Engineer: The target is a DUF5067 domain-containing protein from Staphylococcus: MKKGIVLIMMSLLLVACGNSEDKGKEKAEKPTKENTTETLKLSDAEQYKPEGEFKGKHYETKKFKVDFQKMSRVEMTGFDNKKFQAIVIGYEVTNKSDEKISAIDAWIKGFNIYQEVDGKAKELEVTPLLDDSHKSEYDMLSDKKIKKGGKYKAMILFKLENTSDPIIIEGTNENHESLGKQKFKLEAFNDGKF

The starting nanobody, numbered sequentially along its chain, is: EVQLVESGGGLVQPGGSLRLSCAASGRTSSILIMAWFRQAPGQEREFVAGINNIRGSLLYADSVRGRFTNSRDNSKNTLYLQMNSLRAEDTAVYYCAAYTLSSSGNSNNPNDNLYWGQGTLVTVSS

Predicted starting complex, target first:
Amino acid sequence: MKKGIVLIMMSLLLVACGNSEDKGKEKAEKPTKENTTETLKLSDAEQYKPEGEFKGKHYETKKFKVDFQKMSRVEMTGFDNKKFQAIVIGYEVTNKSDEKISAIDAWIKGFNIYQEVDGKAKELEVTPLLDDSHKSEYDMLSDKKIKKGGKYKAMILFKLENTSDPIIIEGTNENHESLGKQKFKLEAFNDGKF
Amino acid sequence: EVQLVESGGGLVQPGGSLRLSCAASGRTSSILIMAWFRQAPGQEREFVAGINNIRGSLLYADSVRGRFTNSRDNSKNTLYLQMNSLRAEDTAVYYCAAYTLSSSGNSNNPNDNLYWGQGTLVTVSS
């Protein structure tokens, strides 16, 4: 008999924060680079480049790196005895700074994750793994602090809004600036069991 | 690593109100989720209300939605359940539960991170 009770208890899922669409033109309105030229130039473009990068499955800032290593889907039973689908991301954090962080700290500081439903980004909620326990190289929801230069493998799970729409992951730096978005079709979540 | 102590249970007439408290101590900064469950005699423990500490999201069982309100006081690490419009079927032992981050780094079993209080009895009877 598997731990359906724990599954039920841990399926806390509620309203995401509203859909605050980017107050678009906010600060940083992406400066039209067509600056005449470079005239005043040089520093303009570089002043507007946020620190860090997020490309594909690699995120890196001065403070830490995150690499997505494994992406899967899992079916679980919620507190209402209804089955739901979730995605699981296995990721490795490398701490580059003297500030000790955990893998979940790195996720919270570095990413926002959404599903694009009816043309709108709907923020996904974290859920714990509710399946049978098993050994994995990816720790679930660990707050173990990572020393400078250290690495740590973790997994994080998100409940899906539906089983067809793509996932959007946005990288952010410590100044809350966007490092761009990566869009993943649900078919990309096919790396098997953790 | 986390201890939970419930209080506030008691005897109340139908239509009355009670406020339950769950005080957390120990590694309280590791708490991701706090929730209330209840168990009536001869029944399985059932979910009542919960709160996700990361975003403050609230969830309620259908049987209590609109009557019960969950809230927390982070400065005191305390979860509250305000129960209004109580009915006989709300009679149960109410348990606080917390799901925590793992401190050992080898905890892929959800039960290893689940902590329960001792429970507080709520009796709704005329």

Analyst: Every structure and outcome here is a computational prediction, and none comes from an assay.

Engineer: The first trial is Y99G in the binder's CDR3, where the tyrosine rests against target P128. Is that a gain or a loss for predicted binding?

Analyst: A predicted loss, with no reliable pose. Glycine probably leaves a gap where the aromatic ring met the proline.

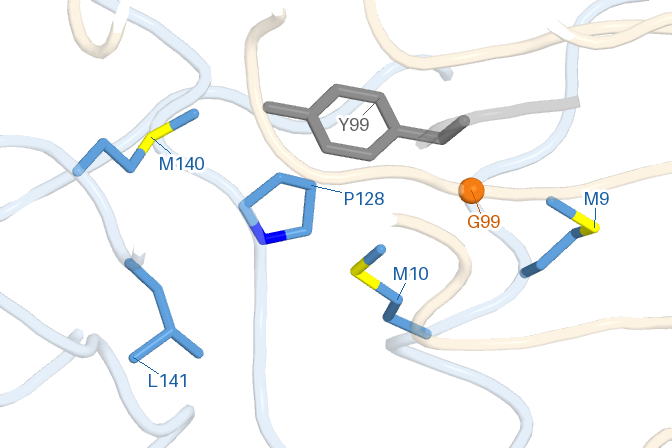
Y99G near target P128, M140 and L141, with the old side chain gray, the new one orange and target residues blue. Only one of the repeated predictions is pictured each time, with dashes for its possible hydrogen bonds; the text goes by what most predictions agree on, which may be fewer bonds.

Engineer: Binder L58, in CDR2, has no steady target contact. How would binding shift with L58F?

Analyst: It is predicted to weaken, and the placement becomes uncertain. The contacts don't explain why.

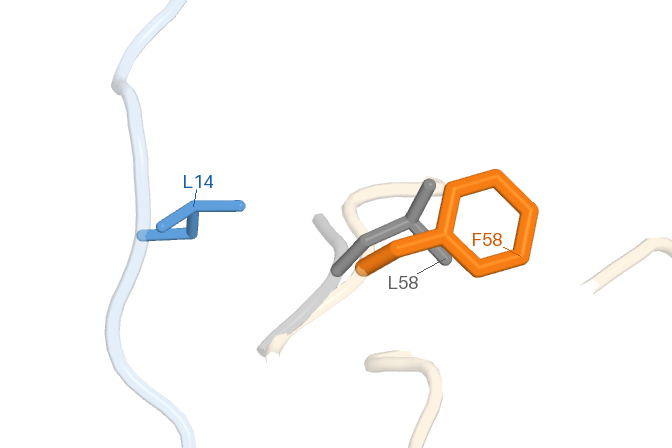
L58F laid onto the earlier design's pose, with target L14.

Engineer: Its neighbor L59 also lacks a consistent contact. Is L59K predicted to bind more tightly, and so worth synthesizing?

Analyst: No, it is predicted to bind worse, and no convincing pose emerges. The added charge may be unwelcome, but no lost contact accounts for the result.

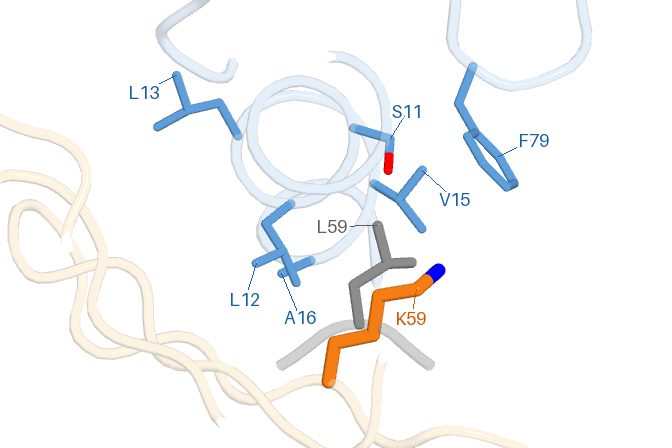
L59K with target residues including L12, L13 and F79.

Engineer: In CDR3, S102 forms backbone-to-backbone hydrogen bonds with target L141 and D143. Does S102G help or hurt?

Analyst: It hurts predicted binding, leaving the pose unresolved. Glycine can make the same bonds, but its flexibility may make their geometry harder to hold.

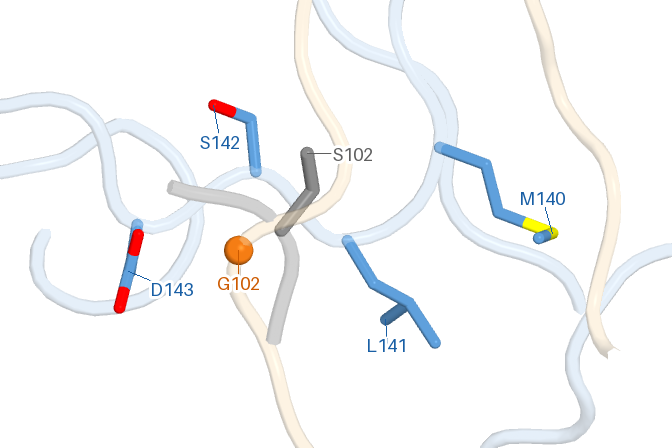
S102G with target M140 through D143.

Engineer: Binder S103 only grazes target D143. What would S103D do to binding?

Analyst: It is expected to weaken it. The model cannot place this variant confidently, perhaps because the new carboxylate repels D143.

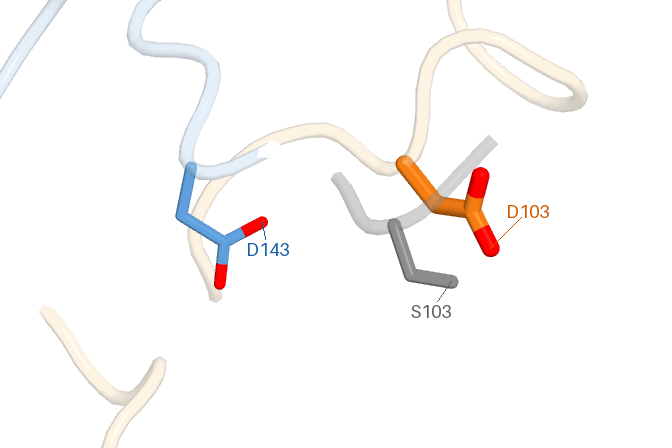
S103D with target D143.

Engineer: L114, late in CDR3, makes no lasting target contact. Is L114P worth making?

Analyst: No, it is expected to bind worse and has no dependable pose. The contacts offer no reason, though proline could distort the loop's base.

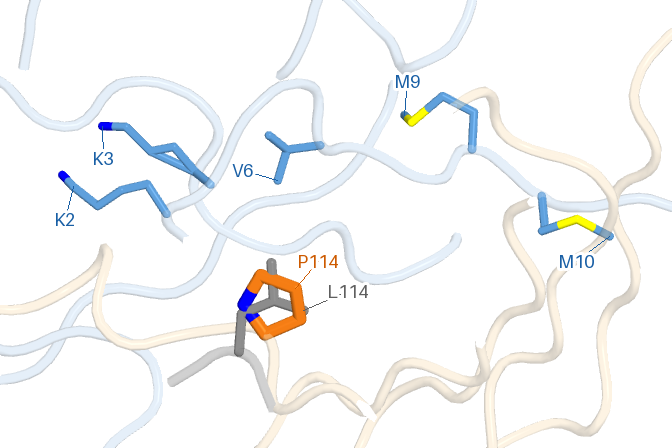
L114P with target residues including V6, M9 and M10.

Engineer: CDR3's L101 nestles against target I104, in a helix, and L141 and D143, in a loop. Is L101V a gain or a loss?

Analyst: A computed loss, with the pose in doubt. Valine is shorter and branches nearer the backbone, so it may fill that site poorly.

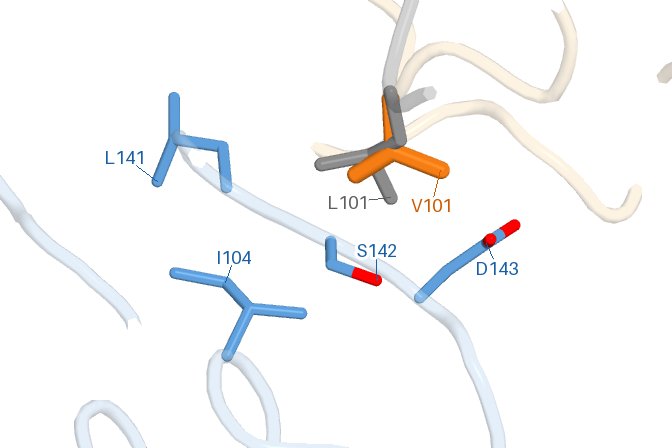
L101V with target I104, L141 and D143.

Engineer: How would binding shift with L101M, at that same site?

Analyst: Modelled binding weakens, again without a clear pose. Methionine is hydrophobic and long enough, which suggests that leucine's particular shape matters.

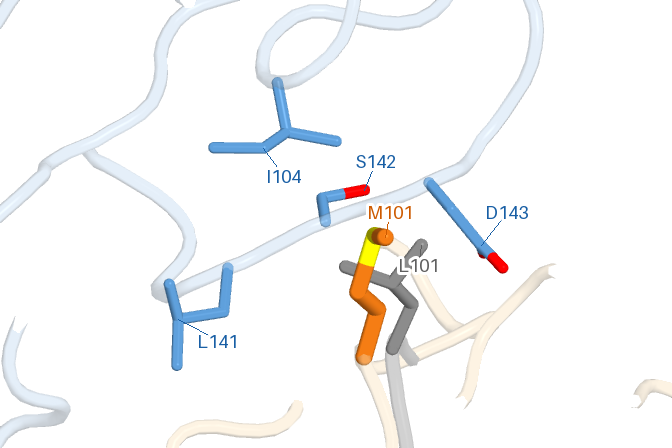
L101M with target I104, L141 and D143.

Engineer: N108, in CDR3, hydrogen-bonds to the backbone of target Y138 and M140. Does N108P merit synthesis?

Analyst: No, it is predicted to bind worse, and its docking is uncertain. Proline cannot donate hydrogen bonds and may also bend the loop.

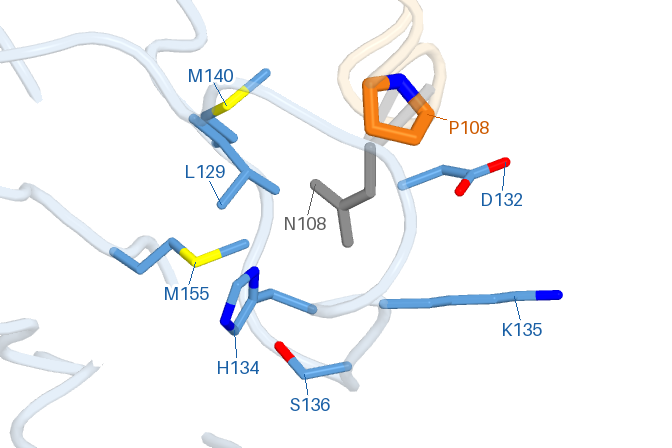
N108P with target residues including H134, S136 and M140.

Engineer: R27, in CDR1, forms a salt bridge with target D143. Which way does R27N go?

Analyst: Toward weaker predicted binding, with no trustworthy pose. Short, neutral asparagine presumably cannot replace arginine's reach and charge.

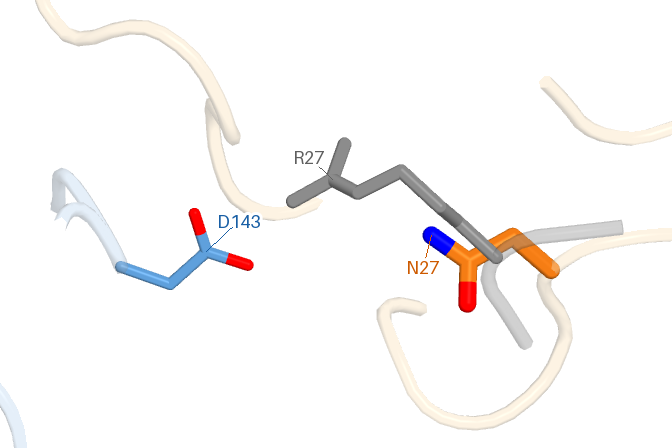
R27N with target D143.

Engineer: Back in CDR3, S104 has no stable target contact. How would binding respond to S104G?

Analyst: It is predicted to strengthen, so this variant replaces the starting design as the incumbent. The pose shifts, and the backbone of G104 hydrogen-bonds to target D139. Glycine may permit a turn that serine disfavors.

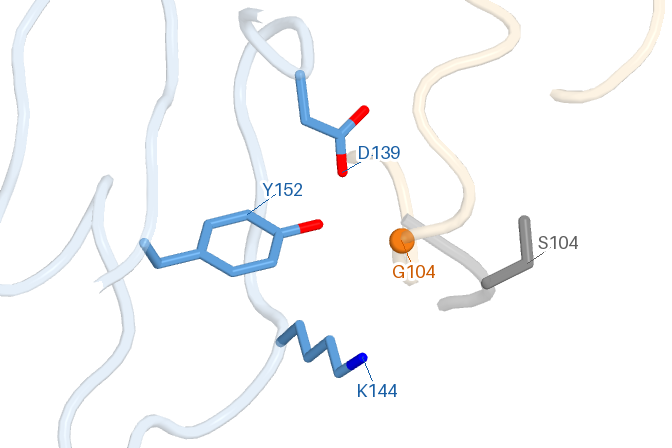
S104G with target D139, K144 and Y152.

Engineer: In the incumbent, S102 hydrogen-bonds to target D139 as well as pairing with the backbone of L141 and D143. Is S102P worth synthesizing?

Analyst: No, it is expected to bind far worse, and no credible pose remains. Proline lacks both the hydroxyl and the backbone NH. Together with the glycine result, this suggests the position needs a steady backbone able to hydrogen-bond.

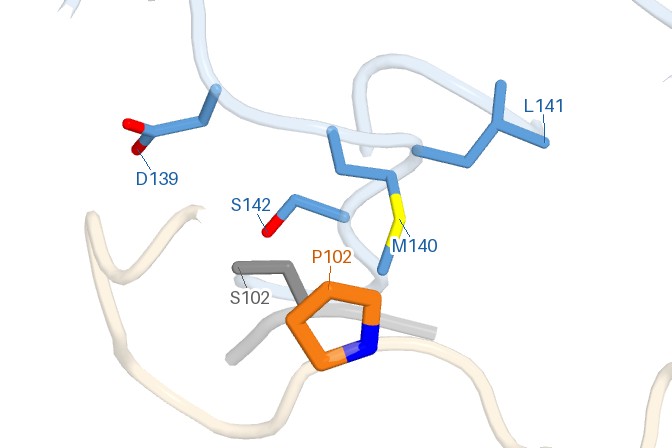
S102P with target D139 through S142.

Engineer: R55, in CDR2, lies against target E123, a strand residue, and forms a salt bridge with it. Is R55Q a gain or a loss?

Analyst: A computed gain, making S104G/R55Q the incumbent. The pose moves, with Q55 hydrogen-bonding to the backbone of target L124 and V126 and packing against E125 and V126. Its amide can both donate and accept, which may suit this loop's backbone well enough to outweigh the lost salt bridge.

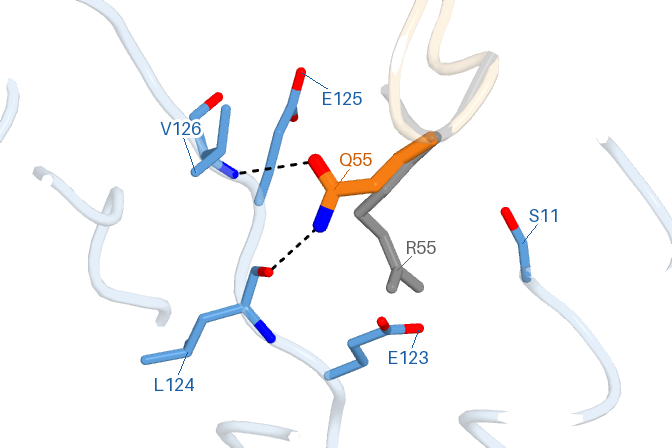
R55Q with target E123 through V126, the old binder laid onto the new pose.

Engineer: Binder S103 now brushes target D143 and K144. How would binding shift with S103T?

Analyst: Predicted binding stays about the same, so the incumbent stands. T103 only skims target S142, D143 and K144. Binder G105 gains a backbone hydrogen bond to target D139 while S102 loses its bond there, and these may cancel. A small neutral residue seems more acceptable here than aspartate.

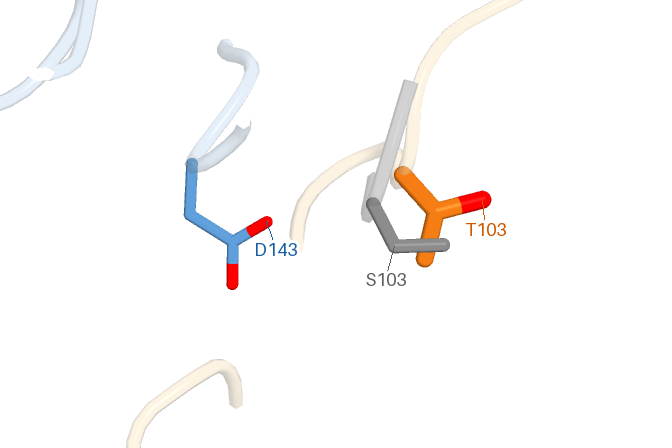
S103T with target D143.

Engineer: Binder L101 still sits against target I104, L141 and D143. Is L101D worth making?

Analyst: No, it is predicted to bind far worse, with no settled pose. Aspartate would put a charge against hydrophobic side chains and near another acid, probably compounding the poor fit inferred for valine and methionine.

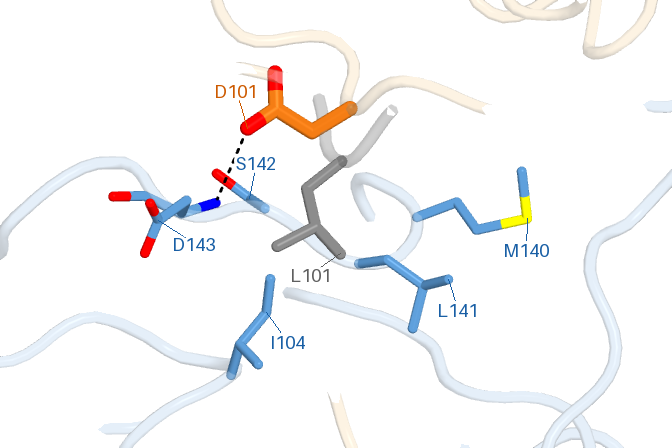
L101D with target I104, L141 and D143.

Engineer: I54, in CDR2, makes only glancing contact with target V126. Is I54L a gain or a loss?

Analyst: A predicted gain, and it joins the incumbent. L54 packs against V126, plausibly because branching farther from the backbone brings its methyl groups within reach.

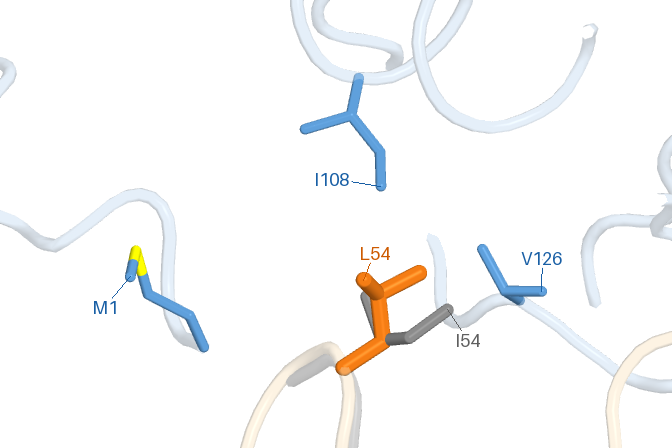
I54L with target M1, I108 and V126.

Engineer: Which design comes out best overall?

Analyst: I54L/R55Q/S104G, which is predicted to bind far better than the start, although its modelled interface is only moderately confident. Its sequence is: EVQLVESGGGLVQPGGSLRLSCAASGRTSSILIMAWFRQAPGQEREFVAGINNLQGSLLYADSVRGRFTNSRDNSKNTLYLQMNSLRAEDTAVYYCAAYTLSSGGNSNNPNDNLYWGQGTLVTVSS

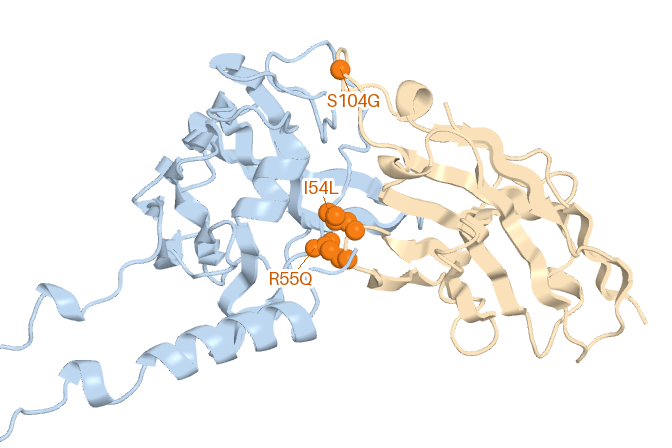
The whole final complex, with the target pale blue, the binder pale orange and side chains that differ from the start as orange spheres.

Engineer: What does this target want from a binder?

Analyst: The predictions favor a close fit to the target's loop from D139 to D143. On the binder, that means leucine at 101 against target I104 and L141, serine at 102 for backbone pairing, glycine at 104, hydrogen-bonding asparagine at 108, and arginine at 27 for target D143.

Along target L124 to P128, they favor leucine at binder position 54, glutamine at 55 and a ring such as tyrosine at 99. The final model also packs binder I33, F37 and F47 against target F79, and binder P110 against target L130, though no trial probes those contacts.

They disfavor acids at binder 101 and 103, proline at 102, 108 and 114, glycine at 99 and 102, and even conservative swaps at 101. Binder L58 and L59 are best kept too, since a residue without a steady target contact is not necessarily free to change.